Researcher: The target is a serine/threonine protein phosphatase from Actinomycetes.

Target sequence: MPTIPASWIPHRRDDGEVIGWIDMESHAPRCVPIDRLGRHLEPVDEWLEAEAVLEERGLSFLTGSFLHADNVVRIRHLDDRQVVVTTALTDAVGDVGTEYRLPFPPGEQLSQLNQG

Starting minibinder: SPREFSIWMLEQLIRILNRSDRRTQVDLGEYLLRHRERLVAEMRNYLTKREFAEYLAVAERLIAVARQ

Predicted complex (target, then binder):
Amino acid sequence: MPTIPASWIPHRRDDGEVIGWIDMESHAPRCVPIDRLGRHLEPVDEWLEAEAVLEERGLSFLTGSFLHADNVVRIRHLDDRQVVVTTALTDAVGDVGTEYRLPFPPGEQLSQLNQG
Amino acid sequence: SPREFSIWMLEQLIRILNRSDRRTQVDLGEYLLRHRERLVAEMRNYLTKREFAEYLAVAERLIAVARQ
Repeated sequence: MPTIPASWIPHRRDDGEVIGWIDMESHAPRCVPIDRLGRHLEPVDEWLEAEAVLEERGLSFLTGSFLHADNVVRIRHLDDRQVVVTTALTDAVGDVGTEYRLPFPPGEQLSQLNQG
Repeated sequence: SPREFSIWMLEQLIRILNRSDRRTQVDLGEYLLRHRERLVAEMRNYLTKREFAEYLAVAERLIAVARQ
């Protein structure tokens, strides 16, 4: 079962980590930068602009707070197949919380809360 | 329009081949290989003979990078 669309071209930082994707087709002749949660960002005119958007966004937004089913959650784990979120407030031992396993991309099941 | 897309795509590929790092070229080459039949057909339909030859040259270069 493909979870990453075949048209999404990965964009990586210099350590090889995927920080997002670029879609050259859905809004052609504009690129759509797609962040690491699979969210479509504002279309841009050129490939190199899409790269710059993803590099500016980075991965730091993933450490913030999100909403899932009216719960404030943090992302515990993220890969191409799933997003695991938790209501635990910290990474401290004993802060257990409740975990929710969401599909990737999570779509409307996960909204960003603290953007900065 | 399909011609506008085809020219724009060719321009992006040329810039990536000339400017982007190798990881970008590999990932783009994999995309071009994955969709090769469809993209070649589209480019042939909407590019001039000269433009299409340039597309094939650039695309083959990027695919070669991906194959390492």

Modeller: All structures here are computer models, and the effects on binding are predicted from them rather than measured.

Researcher: What does Arg23Gln do in the binder's second helix?

Modeller: Predicted affinity rises, and this design becomes the reference, the best so far, on which further mutations are made. Arginine touches the target's Arg12 and Gly16 and hydrogen-bonds to its Asp14 backbone. Glutamine keeps only the Arg12 contact, so the benefit may come from removing a positive charge beside another.

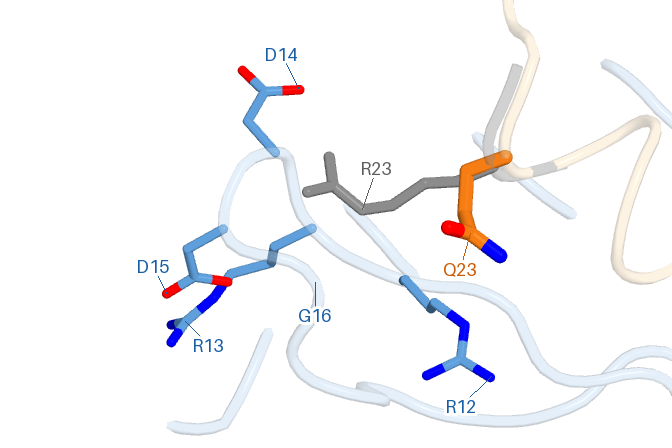
Arg23Gln near target Arg12, Asp14 and Gly16, with the old side chain gray, the new one orange and target residues blue. Throughout, dashed lines are the polar contacts of just the one model drawn; some don't hold up in repeat predictions, and the text doesn't count them.

Researcher: How about Trp8Met, Arg19Ala and Leu28Tyr together?

Modeller: That design is far less likely to bind, by the model. Met8 loses tryptophan's hydrogen bonds to the target backbone, and Ala19 gives up target Leu48. Tyr28 gains a hydrogen bond to target Trp47, but the binder shifts, breaking its Gln12 hydrogen bond and Arg15 salt bridge. No single mutation can take the blame.

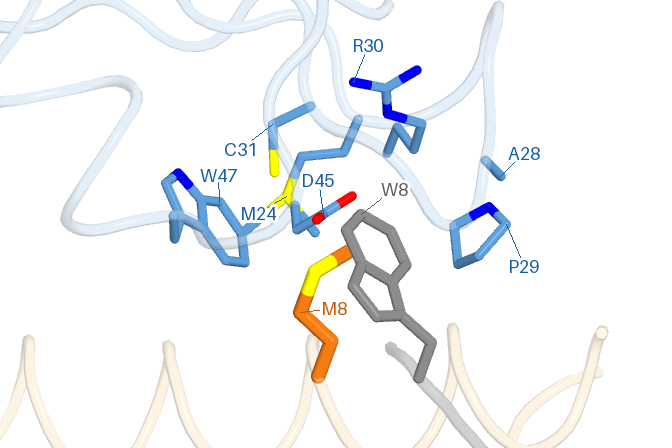
Trp8Met with target Met24, Pro29, Cys31 and Asp45.

Researcher: And Trp8Leu alone?

Modeller: Predicted affinity falls sharply. From the first helix, Trp8 lies against target Met24, Pro29, Arg30 and Cys31, and hydrogen-bonds to the backbone at Pro29 and Asp45. Leucine touches only Pro29, and its side chain cannot form hydrogen bonds. Hydrophobicity alone seems insufficient here.

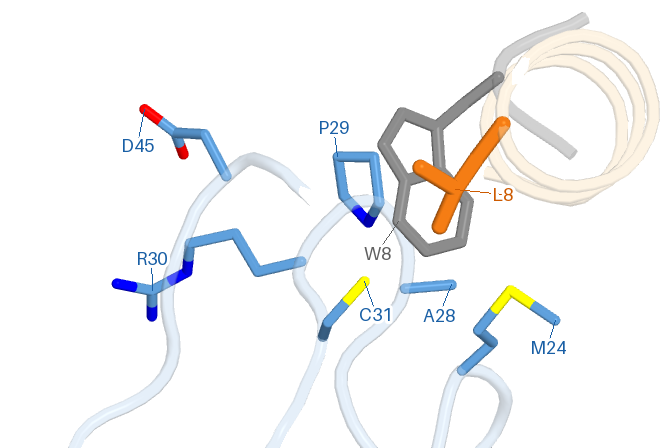
Trp8Leu with target Met24, Pro29, Arg30 and Asp45.

Researcher: What happens with Arg19Met?

Modeller: Predicted affinity holds about level, so the reference stays. Both side chains reach from the first helix to target Leu48, suggesting that this contact depends on arginine's carbon chain more than its charge.

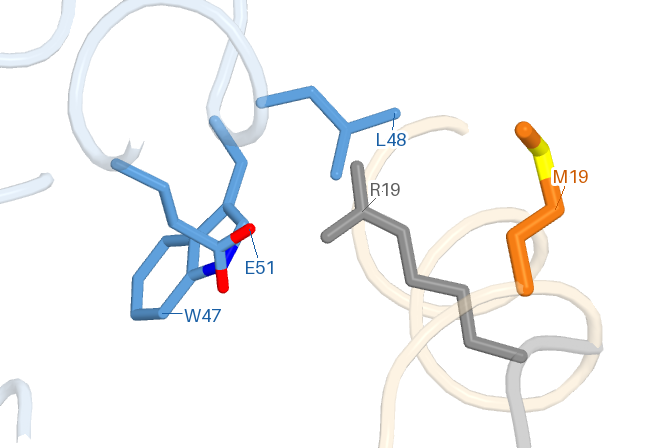
Arg19Met near target Trp47, Leu48 and Glu51.

Researcher: What about Trp8Ser?

Modeller: It is expected to make little difference, and Trp8 stays. Serine gives up most of the ring's contacts but still hydrogen-bonds to the target's Pro29 backbone. Methionine and leucine both lack that bond, so it may matter more than bulk. Binder Phe5 also picks up target Glu25, but it does so with Leu8 too.

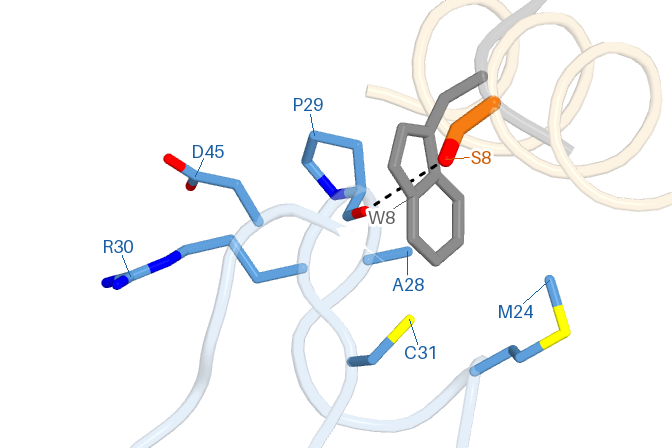
Trp8Ser with target Met24, Pro29 and Asp45.

Researcher: How does Asp27Phe fare in the second helix?

Modeller: It is expected to hurt badly. Aspartate touches target Pro10 and forms a salt bridge with target Arg12. Phenylalanine touches both but cannot pair with the charge, which probably explains the loss. Binder Arg34 also loses its packing against target Ala6.

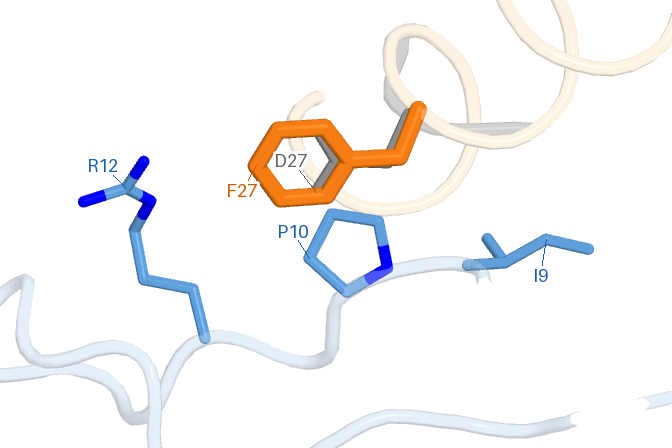
Asp27Phe beside target Ile9, Pro10 and Arg12.

Researcher: And Gln12Met, Arg15Leu and Asp27Ser in one design?

Modeller: Predicted affinity drops steeply. Met12 touches target Trp47 but loses glutamine's hydrogen bond to its backbone. Leu15 and Ser27 give up salt bridges to target Glu46 and Arg12, respectively, and binder Trp8 loses its bond to target Asp45. New hydrogen bonds, including one from Ser27 to the target's Pro10 backbone, apparently do not compensate.

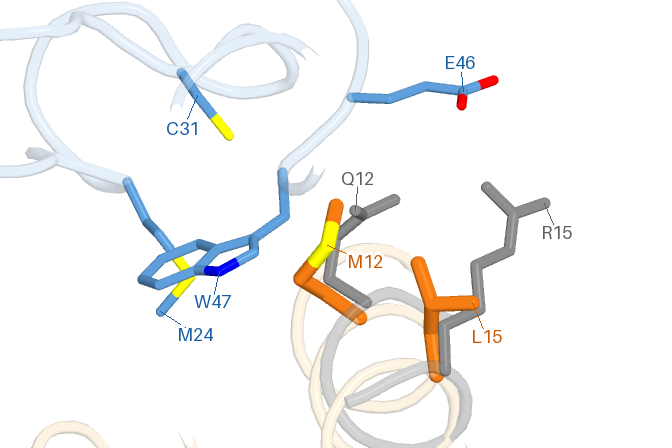
Gln12Met and Arg15Leu near target Met24, Glu46 and Trp47.

Researcher: What does Phe5Glu do, early in the first helix?

Modeller: The binder is more likely to bind, by the model, and Glu5 joins Gln23 in the reference. Either side chain touches target Ala28, while binder Met9 loses contact with target Met24. These contacts do not explain the gain.

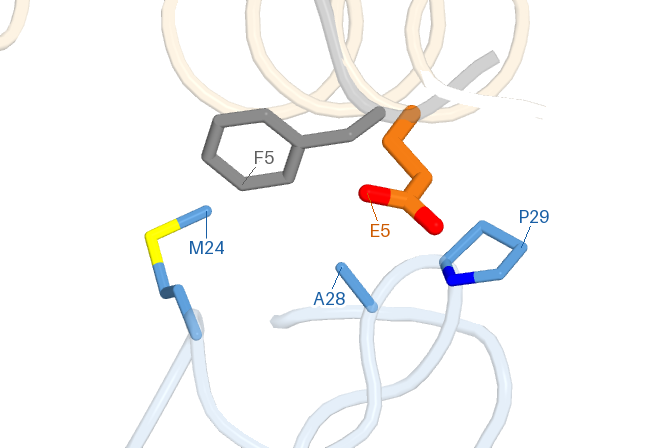
Phe5Glu near target Met24, Ala28 and Pro29.

Researcher: How about Arg15Ile?

Modeller: Expected binding is about the same, so Arg15 remains. Isoleucine trades the salt bridge with target Glu46 for a nonpolar contact with target Leu48, and binder Leu28 settles against the target's Ile9 and Trp47. That packing may offset the missing charge pair.

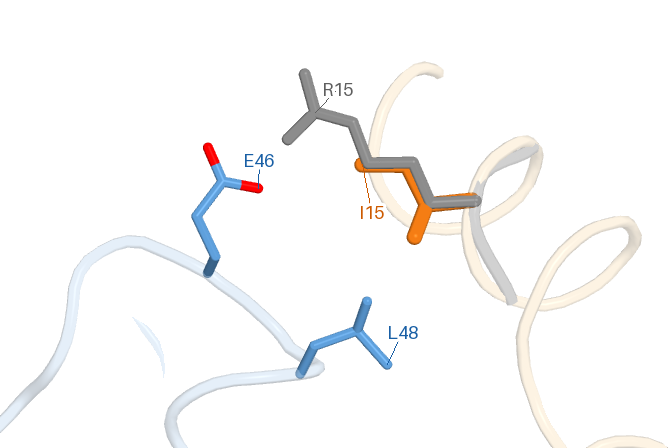
Arg15Ile with target Glu46 and Leu48.

Researcher: What comes of combining Arg15Glu, Thr24Val and Arg38His?

Modeller: Predicted affinity falls. Val24 meets target Trp47 as threonine does, but Glu15 and His38 lose the salt bridges to target Glu46 and Glu25. Losing both pairs, and putting a negative charge near Glu46, could account for the result, though the effects are not separated.

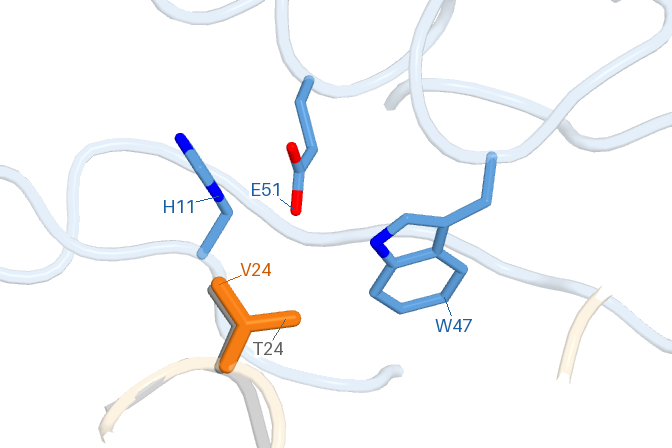
Thr24Val near target His11, Trp47 and Glu51.

Researcher: And Arg15Glu with Ser20Leu and Asp27Ala?

Modeller: By the model, binding becomes much less likely. Glu15 touches target Leu48 and Ala27 stays against target Pro10, but the salt bridges to the target's Glu46 and Arg12 are gone. Position 20, in the binder's loop, has no lasting contact before or after. The result fits an important role for Asp27 without isolating it.

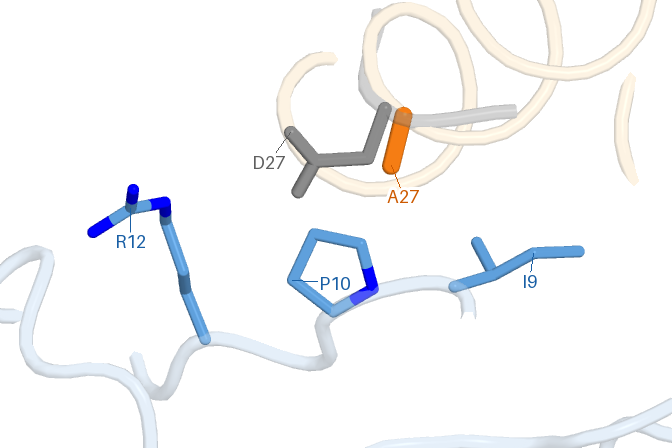
Asp27Ala beside target Ile9, Pro10 and Arg12.

Researcher: What about Arg15Tyr, Gln23Asn and Thr24His?

Modeller: Together they are expected to hurt. Tyr15 exchanges the bridge to target Glu46 for contact with Leu48, and the shorter Asn23 no longer holds against target Arg12. His24 leaves target Trp47 for His11 and a hydrogen bond to the Arg12 backbone. The new contacts seem worth less than the old.

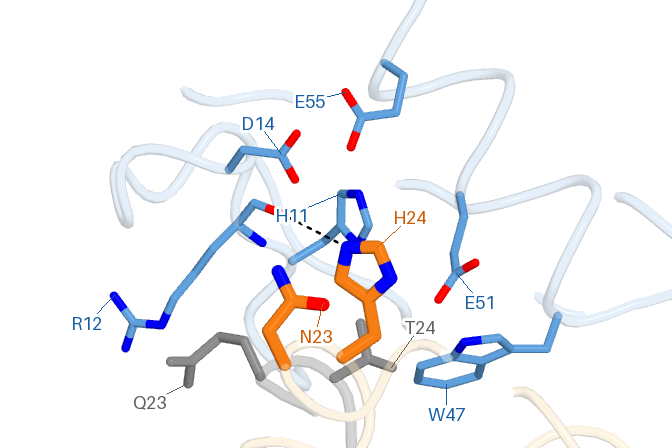
Thr24His and Gln23Asn near target His11, Arg12 and Trp47.

Researcher: How do Glu5Asp, Tyr31Ile and Arg34Leu fare?

Modeller: Predicted affinity falls a long way. In the reference, Glu5 touches target Ala28, Tyr31 rests against target Ser7 and Ile9 while hydrogen-bonding to Glu25, and Arg34 bonds to the target's Ala6 backbone. Isoleucine and leucine side chains cannot make those bonds, but the model cannot place this binder reliably, so its contacts are unknown and that explanation is tentative.

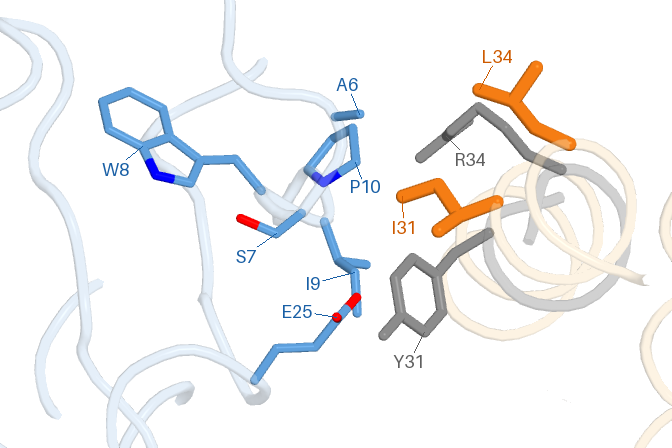
Tyr31Ile and Arg34Leu with target Ala6, Ser7, Ile9 and Glu25.

Researcher: What does Trp8Glu do?

Modeller: It is expected to hurt greatly. Glutamate only touches target Pro29, with neither of tryptophan's backbone hydrogen bonds, and binder Arg15 loses its bridge to target Glu46. Unlike tryptophan or serine, a charged carboxylate has no hydrogen to donate to a backbone carbonyl, which may be the problem.

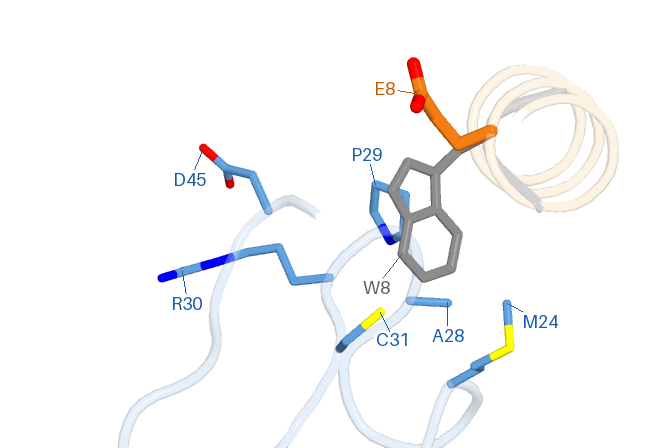
Trp8Glu with target Pro29, Cys31 and Asp45.

Researcher: And Asp21Ser, Leu28Val and His35Phe together?

Modeller: Predicted affinity rises, and all three enter the reference. Leu28 only grazes target Ile9 and Met24, whereas Val28 sits against target Trp47. Phe35 gives up histidine's hydrogen bond to the target's Ala6 backbone but lies across Ala6 and Ser7. Binder Met9 regains target Met24, and loop position 21 has no stable contact either way. Better nonpolar packing is a plausible cause, but the credit belongs to the set.

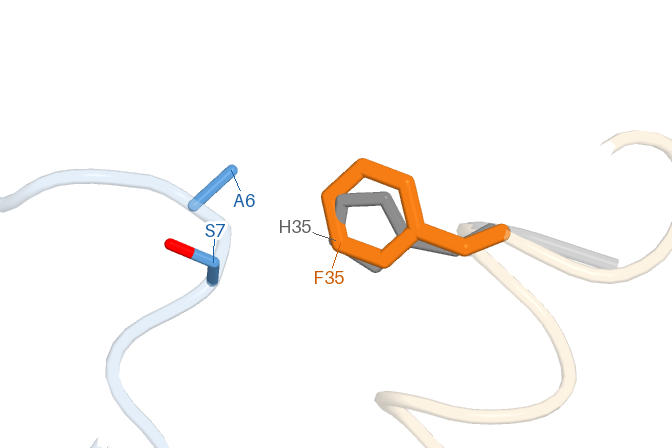
His35Phe beside target Ala6 and Ser7.

Researcher: What about Trp8Asp?

Modeller: The model makes this design far less likely to bind, so the reference stands. Aspartate retains only a contact with target Pro29, without the hydrogen bond, and binder Met9 loses target Met24. Binder Gln12 and Thr24 gain hydrogen bonds to the target's Asp45 backbone and Glu51, apparently too little to offset that. As with glutamate, the missing donor may matter.

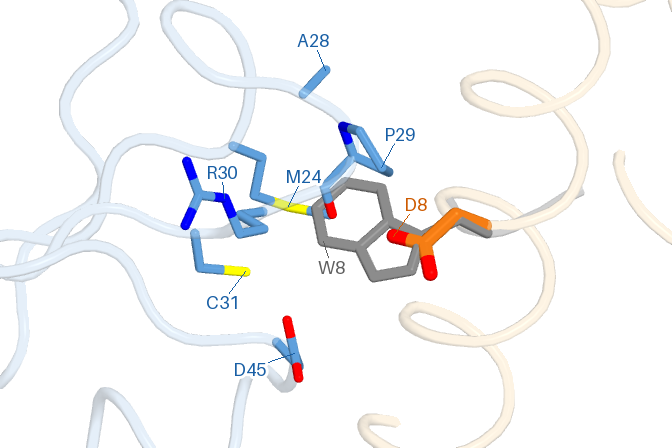
Trp8Asp with target Met24, Pro29 and Asp45.

Researcher: Which design ranks highest overall?

Modeller: The one carrying Phe5Glu, Asp21Ser, Arg23Gln, Leu28Val and His35Phe. Its predicted affinity is far above that of the start, and its interface is modelled with confidence.

Final sequence: SPREESIWMLEQLIRILNRSSRQTQVDVGEYLLRFRERLVAEMRNYLTKREFAEYLAVAERLIAVARQ

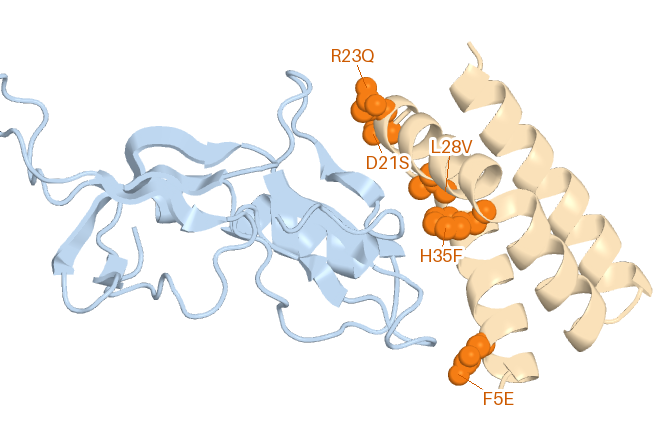
The final complex, with the target pale blue, the binder pale orange and side chains that differ from the start as orange spheres.

Researcher: What does this target want from a binder?

Modeller: The predictions favor a hydrogen-bond donor at binder position 8 for the target's Pro29 backbone, either tryptophan or serine, and aspartate at 27 to pair with target Arg12. They prefer neutral glutamine to arginine at 23, and glutamate to phenylalanine at 5. Position 15 accepts arginine for target Glu46 or isoleucine for target Leu48, and 19 accepts arginine or methionine.

In the best model, binder Ile16, Thr24 and Val28 gather around target Trp47, while Gln12 bonds to its backbone. Binder Tyr31 and Arg38 give target Glu25 polar partners, and Phe35 covers target Ala6 and Ser7. Support for these is less direct, since none is changed alone.

The predictions argue against acidic or aliphatic residues at 8, against removing the charge at 27, and against giving up several salt bridges or hydrogen bonds at once.